# Mutating a nanobody against the chaperone NapD

The starting design is a nanobody of 123 residues that sits against the β-strands of the chaperone NapD from Marinobacterium. Every structure and binding outcome here is a computer prediction, not a measurement.

Target sequence: MDERLHIASLIVYLRTRHLAGFRRWVTGFGNLEIAMESPEGKLVLVAELPSHGAINALLEQLQERPGVLNAVLVYHEELDASRCEEPLPQPATATDVVRIAGES

Starting nanobody: QVQLVESGGGLVQAGGSLRLSCAASGRTSSLVVMAWFRQAPGKEREFVAAVLIEGITFYADSVKGRFTISRDNAKNTVFLQMNSLKPEDTAVYYCAAQVRIRRLPYASEYDYWGQGTQVTVSS

A model of the two together, with the target as the first chain:
Amino acid sequence: MDERLHIASLIVYLRTRHLAGFRRWVTGFGNLEIAMESPEGKLVLVAELPSHGAINALLEQLQERPGVLNAVLVYHEELDASRCEEPLPQPATATDVVRIAGES
Amino acid sequence: QVQLVESGGGLVQAGGSLRLSCAASGRTSSLVVMAWFRQAPGKEREFVAAVLIEGITFYADSVKGRFTISRDNAKNTVFLQMNSLKPEDTAVYYCAAQVRIRRLPYASEYDYWGQGTQVTVSS
């Protein structure tokens, strides 16, 4: 069982007319938070993800969002994510893919 | 352990300028965010500005256009250039740092704090 937790921090540059839609999109994730935003469209996001591949998938999704000018990873930390002595059996599917809470 | 030491505070006339410095020492390799907060008498400590390790900056609305935050990663030092100072800027200014990015405007989410430096802006 891979029990590692990846904490990733990302900077997103966004055209300001898209900010409201972007905030709504972020709320569709259970594992993504806006840590700071500026009126000119700079945002800091923090994500908890299961793998490097999930980080890359999130970056790709961000780059494809309407109004996103750039998205870059600025911090990454890998932790042992075990919360109990024996983690429950994991679903076998797509553990390296960023999960969108609204798309479950 | 990390220690933060501020300098550059003082008394200045309204419209004047000051430059604050904050030197970090100890285990500084992981200071991902460096920031300035300030606290006026009888008020809560409030966010002023932050700079991420890669150089991206954020400012409180009340100081935008007047204050500039910067950092020198080689020296583990953060600066706050304060221009067009107003009496309302009078406060103790604190340097703070995060070892992991969390919400930047929230003082409770910072790992290390300096002792503060007094800035007094006279009318």
């Amino acid at each position: 069982m891979d029990e590692r937790l990846h904490i990733a921090s990302l900077i997103v540059y966004l055209r300001t007319r898209h900010l409201a839609g972007f905030r709504r999109w972020v709320t569709g994730f259970g594992n993504l938070e806006i840590a700071m935003e500026s009126p000119e469209g700079k945002l800091v996001l923090v994500a908890e993800l299961p793998s490097h591949g999930a980080i890359n998938a999130l970056l790709e999704q961000l780059q494809e969002r309407p109004g996103v000018l750039n998205a870059v990873l600025v911090y990454h930390e890998e932790l042992d994510a075990s919360r109990c002595e024996e983690p429950l059996p994991q679903p076998a599917t797509a553990t390296d893919v960023v999960r969108i809470a609204g798309e479950s | 352990q990390v220690q933060l030491v501020e300098s550059g505070g003082g008394l200045v006339q309204a419209g004047g300028s000051l430059r604050l410095s904050c030197a970090a020492s100890g285990r500084t390799s992981s200071l991902v965010v460096m920031a300035w907060f300030r606290q006026a008498p009888g008020k809560e400590r409030e966010f002023v500005a932050a700079v991420l390790i890669e150089g991206i900056t954020f400012y409180a609305d009340s100081v935008k256009g007047r204050f500039t935050i910067s950092r020198d990663n080689a020296k583990n030092t953060v600066f706050l250039q304060m221009n067009s100072l107003k009496p309302e800027d009078t406060a103790v200014y604190y340097c703070a740092a995060q070892v992991r990015i969390r919400r930047l405007p929230y003082a409770s989410e910072y790992d290390y704090w300096g002792q503060g430096t007094q800035v007094t802006v006279s009318s």

Numbering runs sequentially along each chain, not by an antibody scheme. The nanobody's CDR2 loop covers target Ile11, Met36, Lys42, Val44 and Val74. CDR3 reaches target Ile7, Ser9, Glu33, Ala35, Met36 and Val46, while CDR1 meets target Tyr75. In the framework, Phe47 touches target Met36 and Lys64 forms a salt bridge with target Glu40.

Each mutant is compared with the parent sequence, the best design up to that point. Mutated residues always belong to the nanobody, and the partners named for them belong to NapD.

## Leu52Ser + Thr57Lys

Q: In CDR2, Leu52 grazes Ile11 and Val44, and Thr57 makes a backbone hydrogen bond to Lys42. In the model, does Leu52Ser + Thr57Lys tighten or loosen the complex?

A: It loosens the modelled complex, and no reliable pose emerges. Serine removes hydrophobic bulk and lysine brings positive charge near Lys42, so either could be responsible.

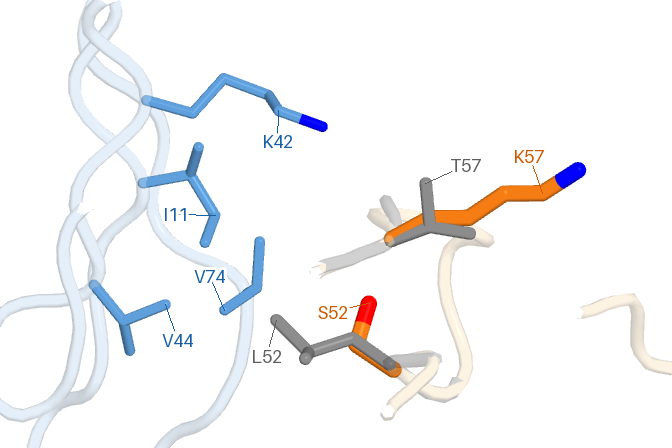
Leu52Ser + Thr57Lys overlaid on the parent's pose near Ile11, Lys42, Val44 and Val74, with old side chains gray, new ones orange and target residues blue. Dashes in these pictures mark polar contacts in a single prediction; some don't hold up in repeat predictions, and the text doesn't count them.

## Arg100Val

Q: Arg100 in CDR3 lies against Ile7. Would Arg100Val be expected to help or hurt the interaction?

A: Hurt, by the prediction, which cannot place the mutant with confidence. Valine is hydrophobic like Ile7, but it may lack the reach of arginine's long chain.

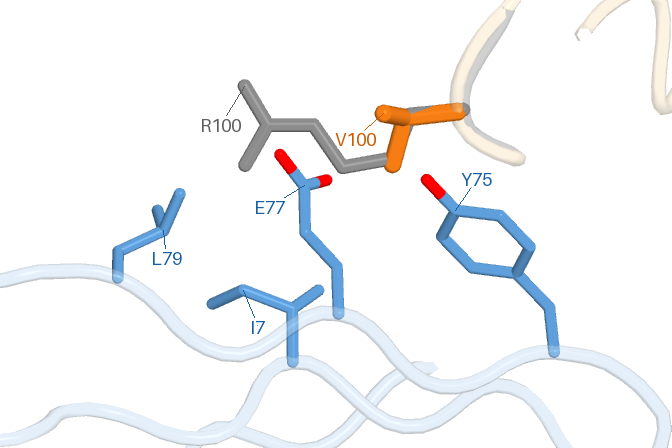
Arg100Val overlaid on the parent's pose, with target Ile7, Tyr75, Glu77 and Leu79.

## Arg103Pro

Q: Arg103 in CDR3 forms a salt bridge with Glu33 and touches Ala35. Is the predicted effect of Arg103Pro on affinity positive, negative or null?

A: Negative, and the computed pose is uncertain. Proline removes the charge and constrains the backbone, possibly disturbing the neighbouring hydrogen bond from nanobody Leu104 to Ala35.

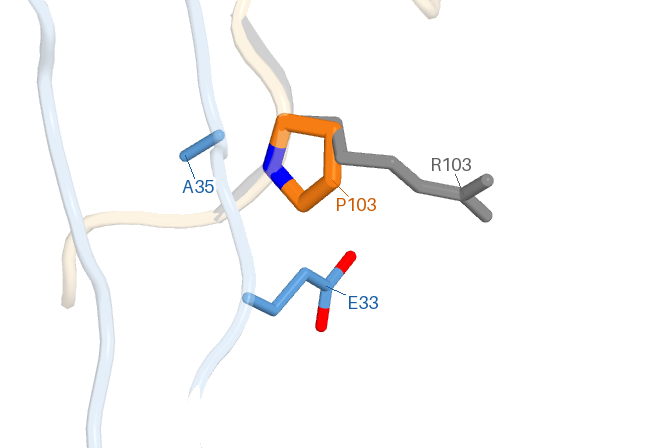
Arg103Pro overlaid on the parent's pose, with target Glu33 and Ala35.

## Phe58Ser

Q: Phe58 in CDR2 rests on Met36, Lys42 and Val44. How does Phe58Ser affect the computed affinity?

A: Computed affinity decreases, and no dependable docking remains. A small polar serine probably cannot cover the hydrophobic surface that lies under the ring.

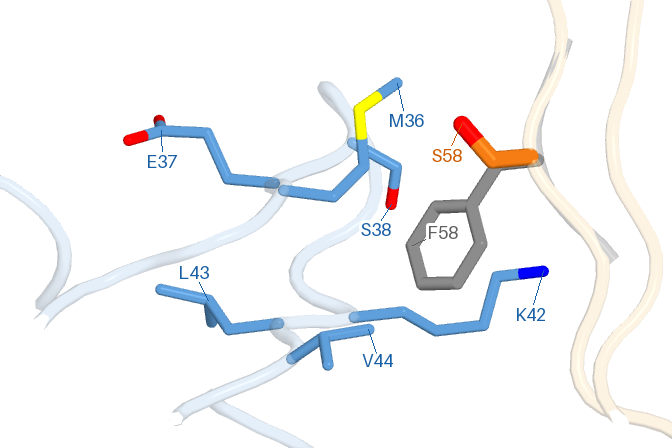
Phe58Ser overlaid on the parent's pose, with target Met36, Glu37, Ser38, Lys42 and Val44.

## Ile101Val + Leu104Tyr

Q: In CDR3, Ile101 contacts Ser9 and Val46. Leu104 leans on Met36 and shares a backbone-to-backbone hydrogen bond with Ala35. Does Ile101Val + Leu104Tyr tighten or loosen the modelled complex?

A: It loosens it, and the model settles on no clear arrangement. Valine may leave a gap or tyrosine may crowd Met36; this mutant cannot separate the two.

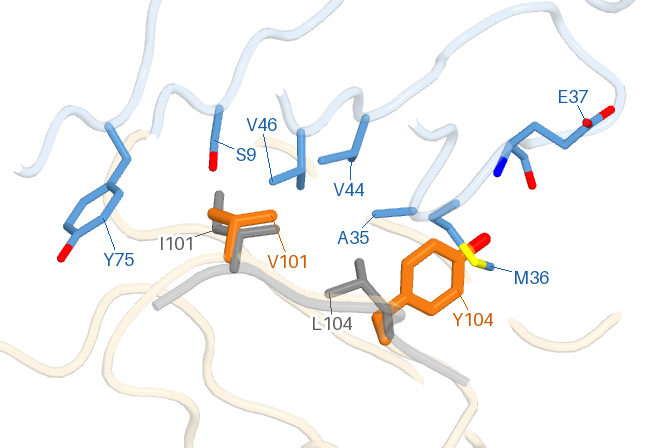
Ile101Val + Leu104Tyr overlaid on the parent's pose, with target Ser9, Ala35, Met36 and Val46.

## Thr57Ile + Ile101Leu

Q: Thr57 in CDR2 has its backbone hydrogen bond to Lys42, and Ile101 in CDR3 meets Ser9 and Val46. Would Thr57Ile + Ile101Leu help or hurt the predicted interaction?

A: Hurt, with no trustworthy pose predicted. Position 57 loses its hydroxyl, and leucine branches at a different carbon from isoleucine. Either change might spoil the fit.

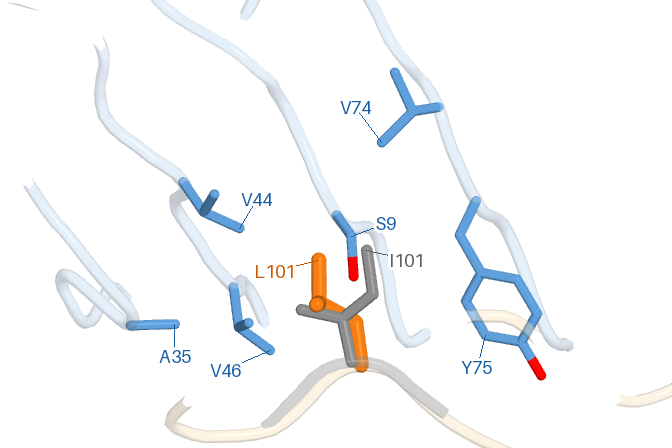
Ile101Leu overlaid on the parent's pose, with target Ser9, Val44, Val46 and Tyr75.

## Val99Pro

Q: Val99 in CDR3 only brushes Tyr75. Is the computed effect of Val99Pro on affinity positive, negative or null?

A: Negative, and the model is unsure where the mutant sits. With so little contact to lose, the likelier cause is that proline reshapes CDR3.

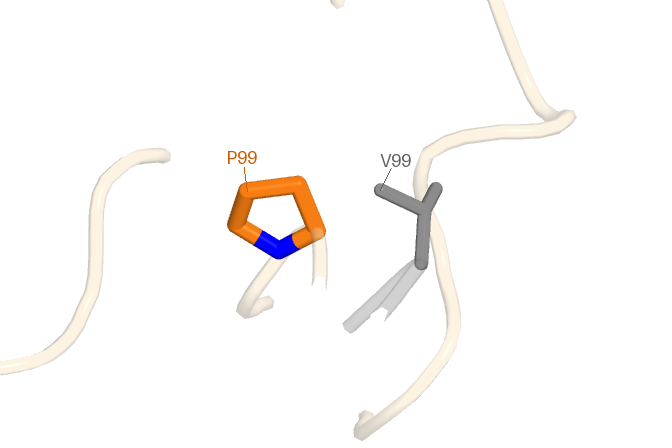
Val99Pro, with no target residue near enough to draw.

## Val32Leu

Q: Val32 in CDR1 sits against Tyr75. What does Val32Leu do to the predicted affinity?

A: Predicted affinity increases greatly, and this mutant becomes the parent sequence. Leu32 has the same partner, so the contacts alone do not explain the size of the gain. Its longer side chain may fit more snugly against the ring of Tyr75.

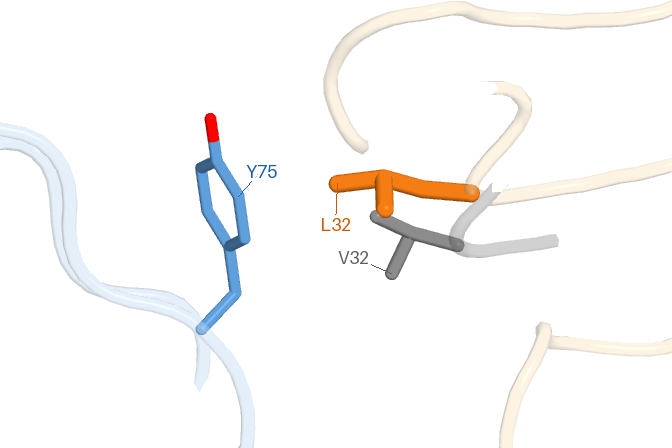
Val32Leu beside target Tyr75.

## Ile56Glu + Ile101Val

Q: In the new parent, Ile56 in CDR2 touches Ile11 and Lys42, and Ile101 in CDR3 touches Ser9 and Val46. In the model, does Ile56Glu + Ile101Val tighten or loosen the complex?

A: It loosens the modelled complex. Both positions keep their partners, and Glu56 adds a hydrogen bond to Tyr13 and a salt bridge with Lys42. The pose shifts, with nanobody Arg103 gaining contact with Ala35 and nanobody Phe58 losing Glu37. The new polar bonds may not repay the cost of placing a charge against Ile11, or the smaller valine may be at fault.

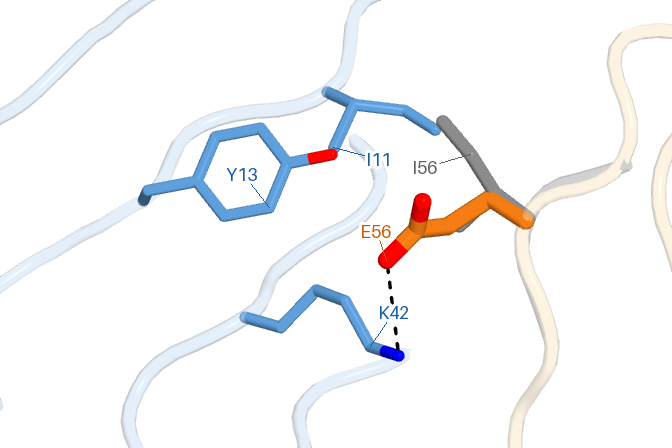
Ile56Glu with target Ile11, Tyr13 and Lys42, the parent overlaid on the new pose.

## Arg102Ser

Q: Arg102 in CDR3 makes only glancing contact with Ala35 and target Ile100. Would Arg102Ser be expected to help or hurt?

A: Hurt, in the prediction. Ser102 still skims Ala35, and so small a change in contacts explains little. Arginine's charge may be useful at a distance, since this part of NapD carries acidic residues such as Glu33.

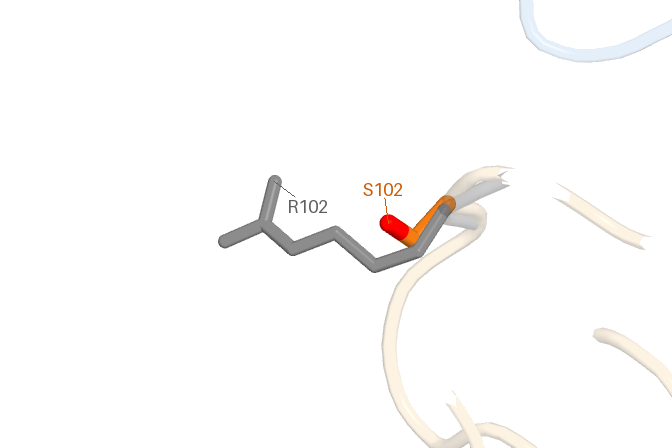
Arg102Ser, the parent overlaid on the new pose, with no target residue near enough to draw.

## Arg100Tyr

Q: In the current parent, Arg100 in CDR3 lies against Ile7 and also forms a salt bridge with Glu77. Is the predicted effect of Arg100Tyr on affinity positive, negative or null?

A: Strongly negative, with no convincing pose computed. Neither valine nor tyrosine replaces arginine, which suggests that this site wants a flexible chain with a positive tip.

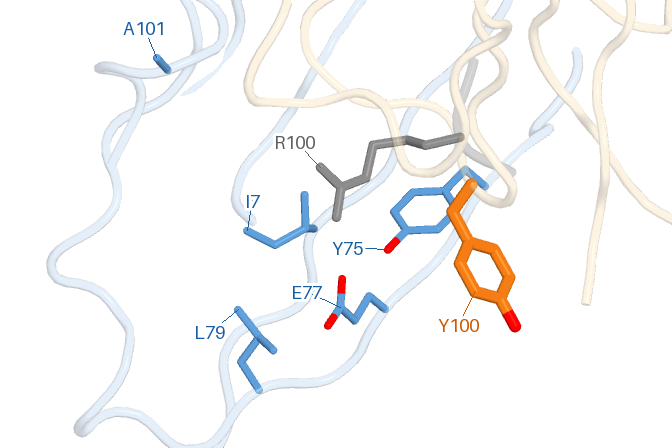
Arg100Tyr with target Ile7, Tyr75, Glu77 and Leu79.

## Leu104Met

Q: Leu104 in CDR3 rests on Met36 and bonds backbone to backbone with Ala35. How does Leu104Met affect the computed affinity?

A: Computed affinity increases, and the mutation joins Val32Leu in the parent sequence. Met104 keeps both interactions and also reaches Val44, although nanobody Ile101 loses touch with Ser9. The unbranched, flexible methionine probably extends further across the hydrophobic patch.

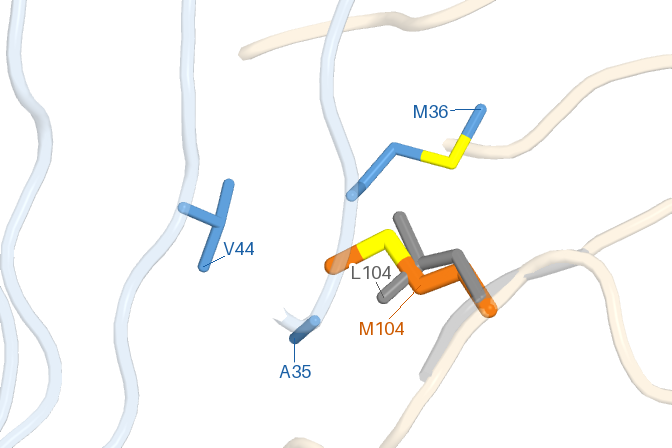
Leu104Met with target Ala35, Met36 and Val44, the parent overlaid on the new pose.

## Ile53Glu + Glu54Gln

Q: In CDR2, Ile53 has no lasting contact with the target, and Glu54 lies against Val74. Does Ile53Glu + Glu54Gln tighten or loosen the modelled complex?

A: It tightens it in the model, and both mutations are carried forward. Glu53 also has no regular partner, while Gln54 hydrogen-bonds to the backbone of Val74. An amide can donate a hydrogen bond where a carboxylate cannot, a plausible source of the gain, but neither mutation is tested alone.

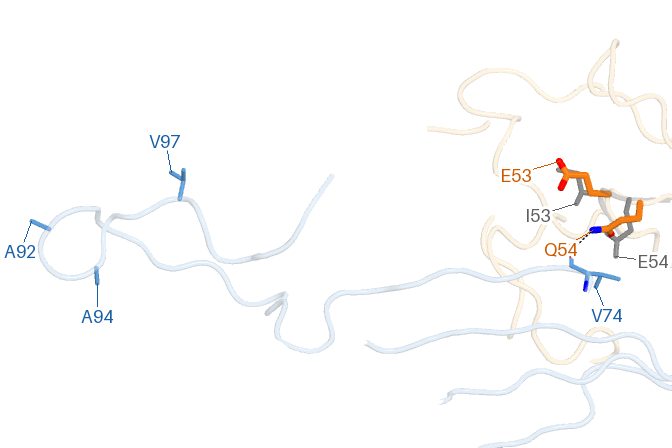
Ile53Glu + Glu54Gln with target Val74, Ala92, Ala94 and Val97.

## Arg103Lys

Q: Arg103 in CDR3 lies along Glu33 and forms a salt bridge with it. Would Arg103Lys help or hurt the predicted interaction?

A: Neither, really; the prediction is about the same, and the parent keeps arginine. Lys103 only grazes Glu33, Ile34 and Ala35, so the salt bridge itself appears dispensable. Unlike proline, lysine preserves both the positive charge and an ordinary backbone, which may be enough.

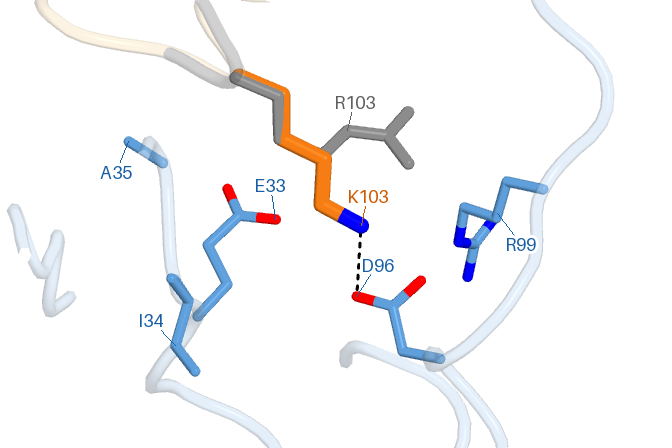
Arg103Lys with target Glu33, Ile34 and Ala35, the parent overlaid on the new pose.

## Arg102Asp

Q: Arg102 in CDR3 now makes just a faint contact with Ala35. Is the computed effect of Arg102Asp on affinity positive, negative or null?

A: Strongly negative in the model. Asp102 puts a negative charge near Glu33, and the pose shifts. Nanobody Gln54 loses its hydrogen bond to Val74, and Arg100 trades its Glu77 salt bridge for contact with Tyr75. Nanobody Ile101 leaves Val46, touches Val74 and makes a backbone hydrogen bond to Ser9. Repulsion is the likely trigger, consistent with the milder loss when serine merely removes the positive charge.

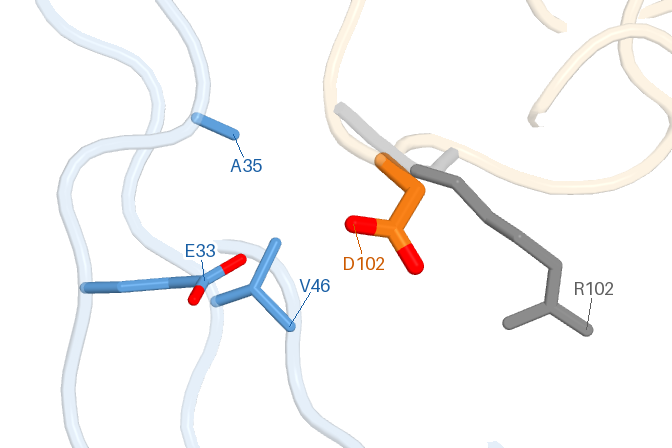
Arg102Asp with target Glu33, Ala35 and Val46, the parent overlaid on the new pose.

## Leu32Tyr

Q: Leu32 in CDR1 presses against Tyr75. What does Leu32Tyr do to the predicted affinity?

A: Predicted affinity decreases. Tyr32 keeps that contact and adds a hydrogen bond to the backbone of Val74, but the pose moves. The ring may be too bulky for a space that leucine fills better than valine.

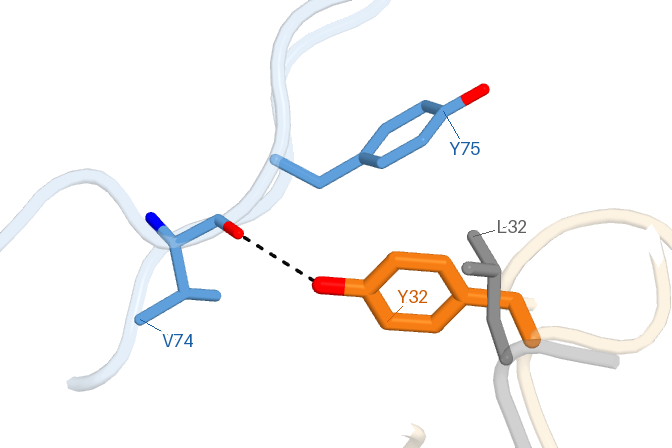
Leu32Tyr with target Val74 and Tyr75.

## Phe58Tyr

Q: Phe58 in CDR2 now nestles among Met36, Glu37, Ser38, Lys42 and Val44. In the model, does Phe58Tyr tighten or loosen the complex?

A: It loosens the modelled complex considerably. Tyr58 touches the same residues from a shifted pose, so its contacts do not account for the loss. The added hydroxyl may find neither room nor a hydrogen-bond partner.

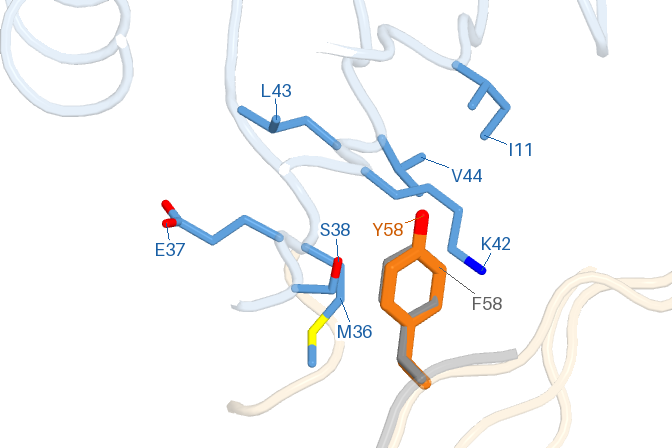
Phe58Tyr with target Met36, Glu37, Ser38, Lys42 and Val44.

## Phe58Leu

Q: The same CDR2 ring spans Met36, Glu37, Ser38, Lys42 and Val44. Would Phe58Leu be expected to help or hurt?

A: Hurt badly, by the prediction, which finds no reliable docking. Leucine is hydrophobic but smaller and not flat, so the site seems to select for shape as well as hydrophobicity.

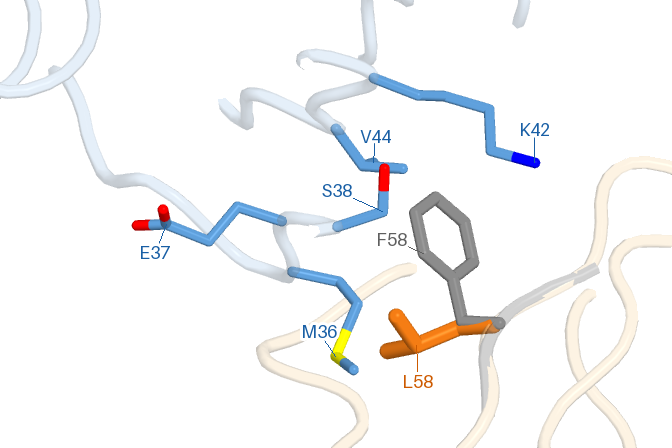
Phe58Leu overlaid on the parent's pose, with target Met36, Glu37, Ser38, Lys42 and Val44.

## Phe58Thr + Met104Ile

Q: Phe58 in CDR2 and Met104 in CDR3 both contact Met36 and Val44, and Met104 keeps the backbone bond to Ala35. Is the predicted effect of Phe58Thr + Met104Ile on affinity positive, negative or null?

A: Strongly negative, and the computed pose is unreliable. Given the other mutants at position 58, losing the ring could be sufficient. Isoleucine may also lack methionine's reach, but its share is unknown.

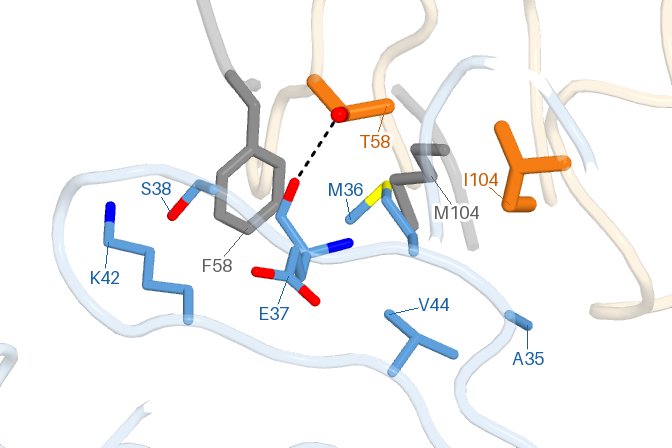
Phe58Thr + Met104Ile with target Ala35, Met36, Glu37, Ser38, Lys42 and Val44.

## The resulting design

The best design carries Val32Leu + Ile53Glu + Glu54Gln + Leu104Met. It is predicted to bind far better than the start, with a confidently modelled interface.

Final nanobody: QVQLVESGGGLVQAGGSLRLSCAASGRTSSLLVMAWFRQAPGKEREFVAAVLEQGITFYADSVKGRFTISRDNAKNTVFLQMNSLKPEDTAVYYCAAQVRIRRMPYASEYDYWGQGTQVTVSS

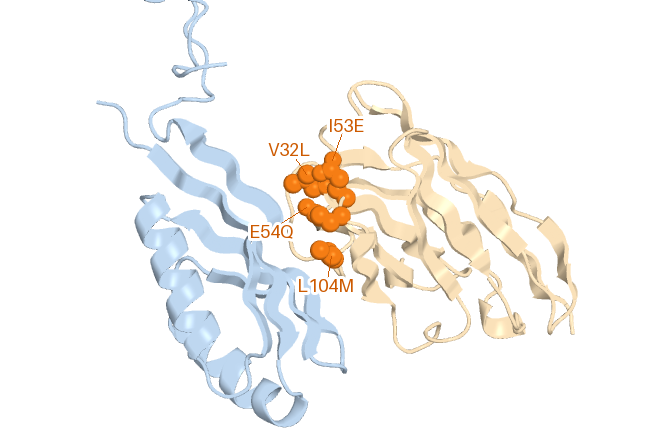
The final complex, with NapD pale blue, the nanobody pale orange and the side chains that differ from the start as orange spheres.

## What NapD wants from a binder

The predictions favor close hydrophobic cover over target Met36 and Val44, from phenylalanine at nanobody position 58 and methionine at 104. Nanobody Phe47 and Pro105 also contact Met36. Against target Tyr75, position 32 does best with leucine. Isoleucines at 56 and 101 cover target Ile11 and Val46, though their replacements are tested only in pairs.

Around this core, the favored design hydrogen-bonds from nanobody Gln54 to target Val74, Thr57 to target Lys42, and Met104 to target Ala35, each time involving backbone atoms. The predictions also favor positive charge in CDR3: arginine at 100 for target Glu77, arginine at 102, and arginine or lysine at 103 for target Glu33.

They argue against proline at 99 or 103, an acidic residue at 102, tyrosine at 32 and every tested replacement of Phe58. An extra hydrogen bond or salt bridge does not ensure better predicted binding, especially when the pose shifts along with it.